# Minibinder variants against an Actinomycetes PLAT domain-containing protein

The target is a PLAT domain-containing protein from Actinomycetes.

Target sequence: MSWGHVLATHSAQGEQETPERKGAPMDRYEITVETGNIENSGTDANVSITLYGDDGSAGPVRLDDSRDNFENGAIDRFVIDLTPVGRMTSILIGHDNSGNKSGWFLNRVIITDRRETVEFSAYRWLATDENDGKTEVRLARLHD

Starting binder sequence: MTDSERAFEQVLLELQERPSPGVAAQLLEIFVDTLEQSKNPAAAQRVIEKAKALAAEYRREAQ

Predicted complex (target, then binder):
């Protein structure tokens, strides 16, 4: 006997399918964050990133590990599995302004996936008392 | 030295690592946009003028 109908009869439908929770493939993103090396560039605040691309977005995700991240002049590398965004177009990166030393001078973020390596340049303060007073920023991919 | 001047020095160091004049110009233009949108762009006026002039120079070189 065919089918199709066997699949429909037994199909995983013996239960209700959770609509938003499927085994979507994940991609590995290597995220390198370069903190400025000017006075007081580092931050104690909690840093998060969202990736945007042609196929959607992934995040926000906290950038943290067992080391003391985002120190003055630091280059911090994170490896994170996220829902694929396709060709990367922009990121939203920032912090929650927590801690005693909360302001942050961000140089750039470099993100590598299985397809490409993309740079997102900031070279600005993310701080309530500097520049535009914002603690997060949307950065377009650096072209050319 | 002001914070904007220190930030510009960081940008200038980064430009030394860039072989593409187009990318260098884009980086400088991003930096200028940030300063022009700040709460007090007049405080960074000298840096803005220098960065714009340098970006224009790289734009000509990229053509």

All structures and binding outcomes described here come from computational prediction, and none has been measured.

## Trial 1: R6Q

R6Q, in helix 1, is predicted to boost binding greatly and gives the first new working design. The starting binder cannot be placed reliably on the target, whereas this variant docks with Q6 against target I38. A shorter, uncharged side chain may suit that hydrophobic neighbour better than arginine does.

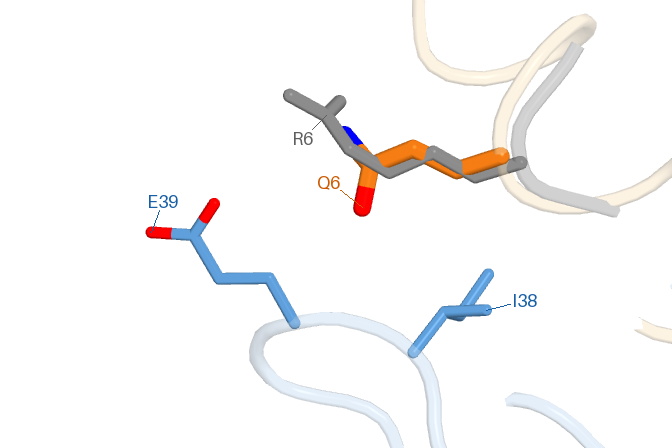
R6Q beside target I38 and E39, with the old side chain in gray, the new one in orange and target residues in blue. These views use one predicted model apiece and draw its polar contacts as dashes; a bond that most other predictions lack is treated as absent in the text.

## Trial 2: L27N

With L27N, in helix 2, predicted binding is much weaker, so L27 stays. Leucine rests against target Y123, while asparagine instead hydrogen-bonds to target S121. Helix 1 contacts also rearrange, with binder Q6 leaving target I38 and binder A7 moving from target F105 to I38. The polar bond apparently cannot replace hydrophobic contact with the ring.

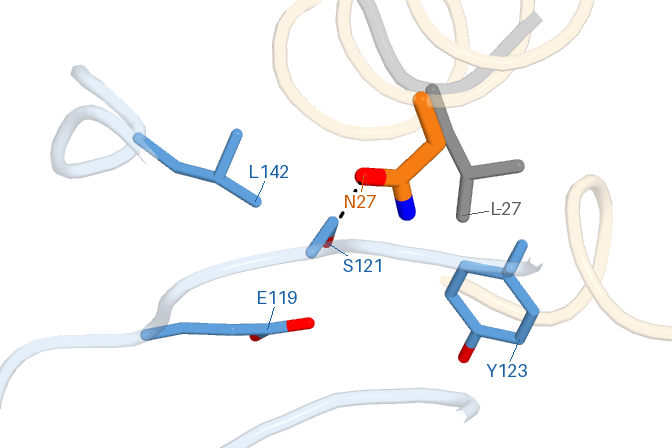
L27N with target E119, S121, Y123 and L142.

## Trial 3: I30M

I30M, in helix 2, is predicted to diminish binding sharply and is dropped. Isoleucine only grazes target S121, A122 and L142, and methionine makes fuller contact with S121. These contacts do not explain the loss, although ordering a more flexible side chain may carry a cost.

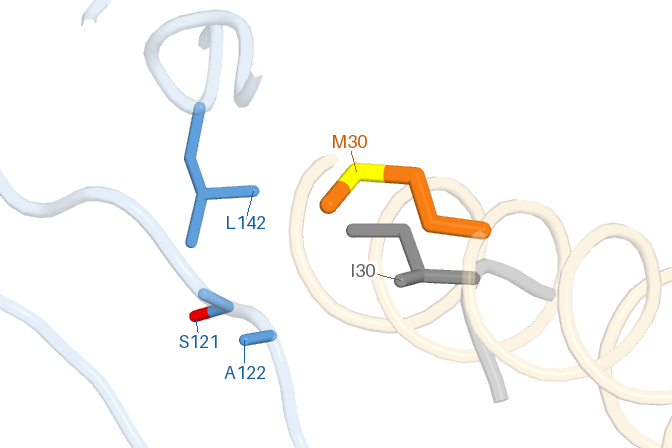
I30M with target S121, A122 and L142.

## Trial 4: Q26E

Q26E, also in helix 2, makes predicted binding much weaker and is not kept. Both side chains lie against target L142 and H143 and hydrogen-bond to the H143 backbone. Glutamate even adds a bond to H143, so the contacts leave the result unexplained.

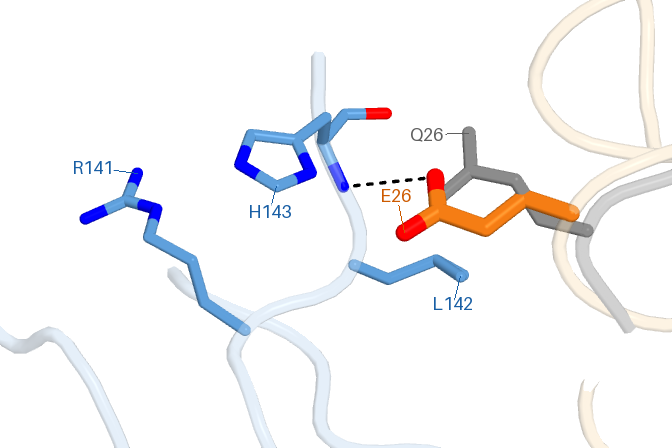
Q26E beside target R141, L142 and H143.

## Trial 5: D3K

Predicted binding is stronger with D3K, in helix 1, and the edit joins the working design. Aspartate holds a negative charge close to target E130. Lysine forms a salt bridge with that residue and also touches target W125. Relief of charge repulsion is a likely source of the gain.

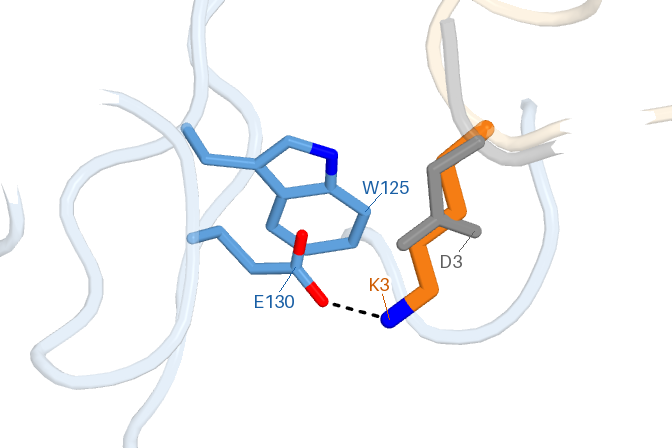
D3K with target W125 and E130.

## Trial 6: S38V

S38V, in the loop after helix 2, is predicted to diminish binding greatly, and serine is retained. S38 sits against target N131, but the valine variant has no reliable placement from which to read contacts. The loop may need a small or polar residue here.

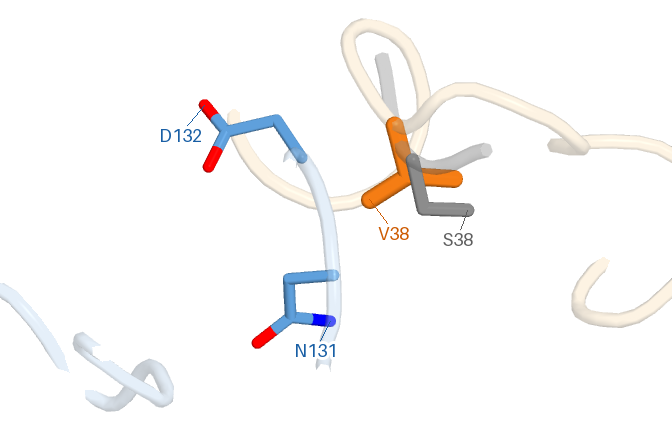
S38V near target N131 and D132.

## Trial 7: Q26E

On the working design that now carries K3, Q26E leaves predicted binding about the same and is not adopted. Glutamine touches target L142 and bonds to the H143 backbone. Glutamate keeps both interactions and adds packing and a hydrogen bond with H143, to no evident benefit. The contrast with trial 4 suggests that the edit's effect depends on the surrounding sequence.

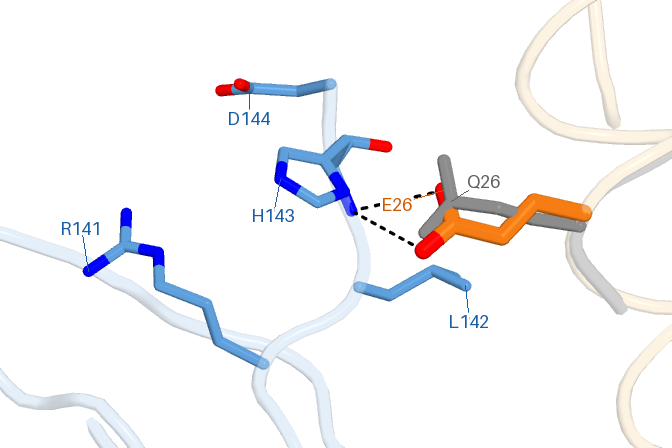
Q26E with target R141, L142, H143 and D144.

## Trial 8: S38R

The loop edit S38R gives far weaker predicted binding and is discarded. Arginine preserves the contact with target N131, but binder K3, T34 and K39 lose their packing against target W125, N131 and D132, respectively. Together with S38V, this suggests that a larger side chain disturbs how the binder seats.

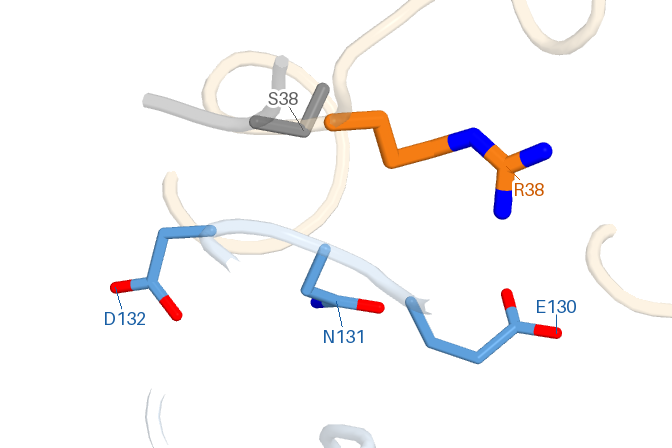
S38R beside target E130, N131 and D132.

## Trial 9: K39L

Predicted binding is essentially unchanged by K39L, in the same loop, so K39 remains. Leucine gives up lysine's hydrogen bond to the backbone of target T128, but still touches target D132 and keeps the backbone-to-backbone bond with target N131. That bond needs no particular side chain, which may account for the tolerance.

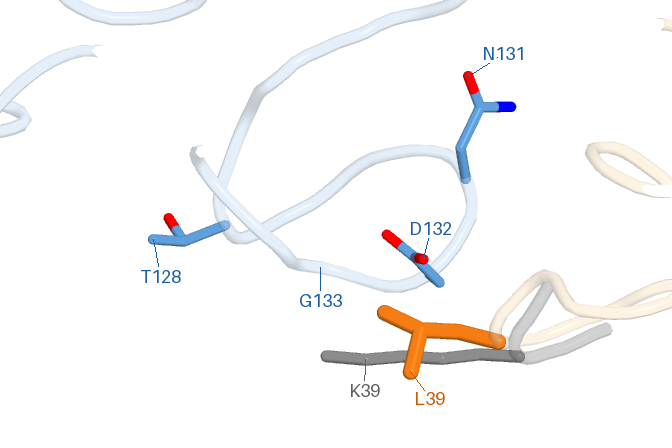
K39L with target T128, N131, D132 and G133.

## Trial 10: L27I

L27I is predicted to boost binding and is carried forward. Leucine contacts target Y123, whereas isoleucine reaches both Y123 and L142. Elsewhere, binder R18 gains a hydrogen bond to target Y123, while binder K3 leaves target W125. Binder E14 loses both a salt bridge with target R108 and an unfavorable approach to target E119. Given the result with asparagine, the site appears to favor a hydrophobic residue, and isoleucine's branching may fit it better.

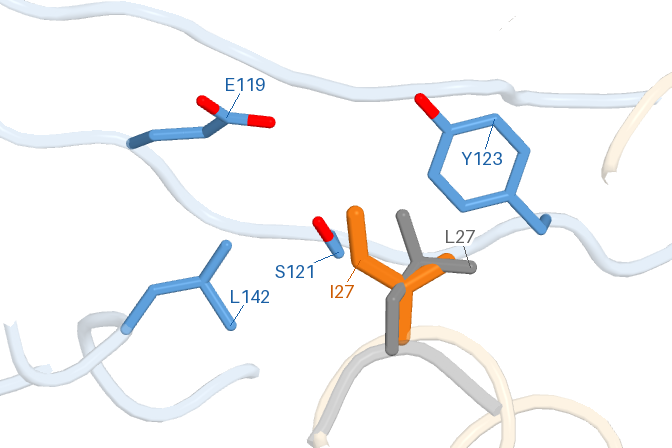
L27I among target E119, S121, Y123 and L142.

## Trial 11: E14R

E14R, in helix 1, yields stronger predicted binding and enters the working design. Glutamate touches target Y123 but lies near the like-charged target E34. Arginine keeps the Y123 contact, forms a salt bridge with target E119 and lies against target R108 despite their shared charge.

Binder E17 now pairs with target R108, and binder Q10 gains contact with target N37 and Y123. Binder R18 gives up its bonds to target E119 and Y123, along with its proximity to R108. The gain plausibly reflects a better arrangement of charges across this patch.

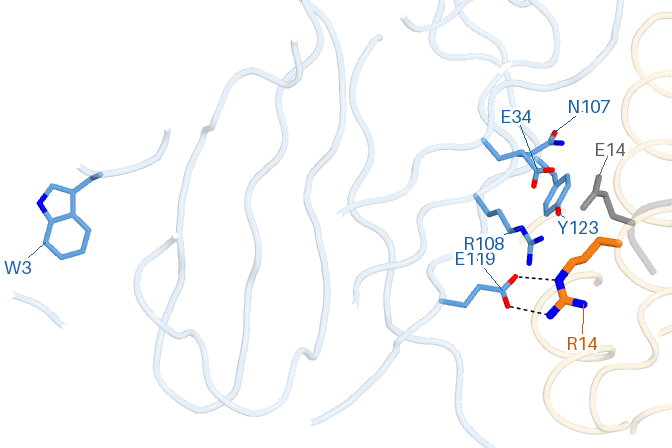
E14R with target E34, R108, E119 and Y123.

## Trial 12: R14K

R14K makes no appreciable difference to predicted binding, and R14 is retained. Lysine reproduces the salt bridge with target E119 and the contacts with target R108 and Y123, although binder Q10 loses touch with target G36. A long, positive side chain of either kind seems sufficient.

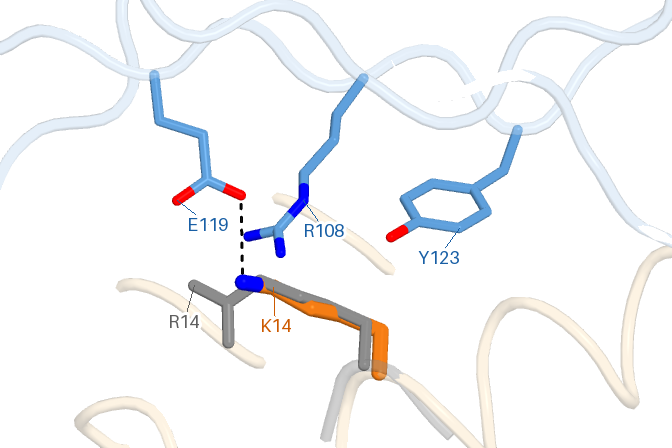
R14K beside target R108, E119 and Y123.

## Trial 13: Q26E

With I27 and R14 in the binder, Q26E leaves predicted binding level, and Q26 stays. Both residues contact target L142 and H143 and bond to the H143 backbone. The added negative charge offers no predicted advantage in any of the three backgrounds.

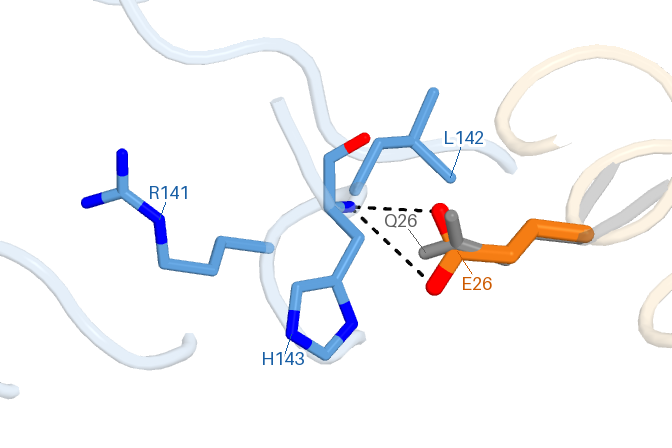
Q26E near target R141, L142 and H143.

## Trial 14: V11R

V11R, in helix 1, is predicted to diminish binding severely and is rejected. Arginine touches target Y123 as valine does, but binder Q10, I27 and I30 lose contact with target G36, Y123 and S121, respectively. A long, charged residue probably disrupts the close packing of both helices around the tyrosine.

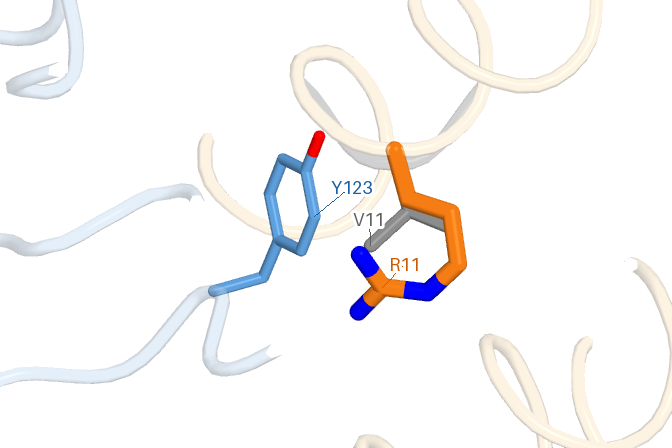
V11R beside target Y123.

## Trial 15: Q6V

Predicted binding holds steady with Q6V, and the working design keeps Q6. Valine and glutamine both rest against target I38. The amide thus seems dispensable, and the gain in trial 1 may owe more to removing arginine than to adding glutamine.

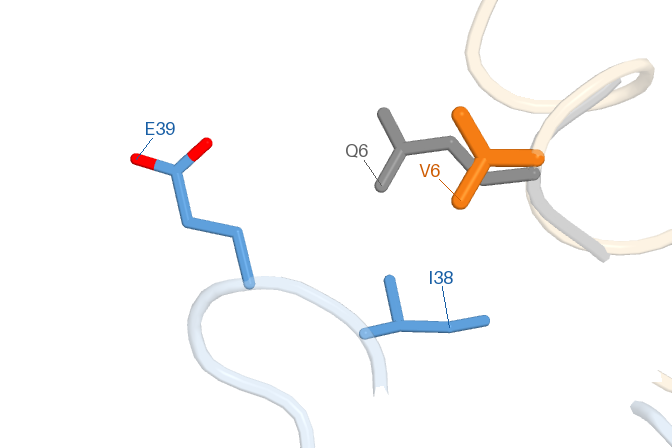
Q6V with target I38 and E39.

## Trial 16: K3Y

K3Y has little effect on predicted binding and is not taken up. Tyrosine loses the salt bridge with target E130 but still touches that residue, adds contacts with target E39 and W125, and hydrogen-bonds to target N40. These may offset the lost charge pair, or avoiding a negative charge here may be what matters most.

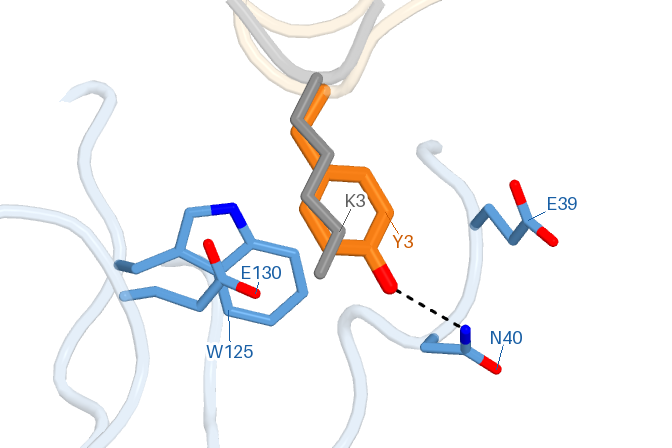
K3Y among target E39, N40, W125 and E130.

## D3K/R6Q/E14R/L27I

The best design in the series carries D3K/R6Q/E14R/L27I. Its interface is modelled with confidence, and its predicted binding is far stronger than that of the starting binder.

Final binder sequence: MTKSEQAFEQVLLRLQERPSPGVAAQILEIFVDTLEQSKNPAAAQRVIEKAKALAAEYRREAQ

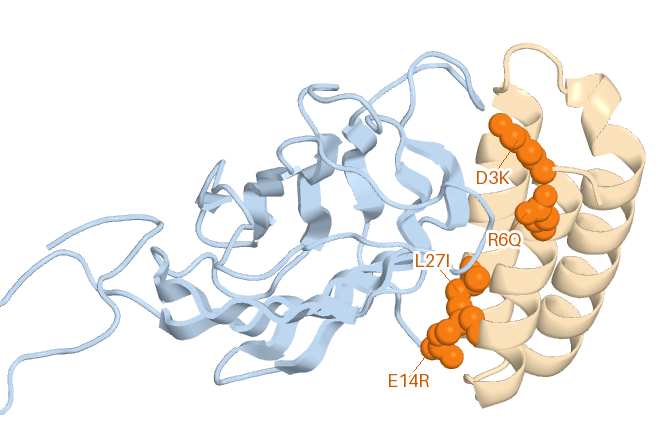
The final complex, with the target in pale blue, the binder in pale orange and the side chains that differ from the start as orange spheres.

The predictions favor a binder that surrounds target Y123, a strand residue, using Q10, V11 and R14 from helix 1 and I27 and F31 from helix 2. Compact hydrophobic side chains fare best at binder positions 11 and 27, and at position 30 beside target S121. Binder Q10, which also hydrogen-bonds to target N37 and N107, and binder F31 are never varied, so their importance is inferred from contacts alone.

Around this centre, the models favor arginine or lysine at binder position 14, facing target E119, and lysine or tyrosine at position 3, beside target E130. Position 6 suits a neutral residue such as glutamine or valine against target I38. In the binder loop that meets target N131, serine is preferred at position 38, while position 39 accepts lysine or leucine.

The predictions argue against acidic residues at binder positions 3 and 14, arginine at 6 or 11, asparagine at 27, methionine at 30 and bulkier residues at 38. Glutamate at position 26 is neutral at best, so glutamine is the safer choice there.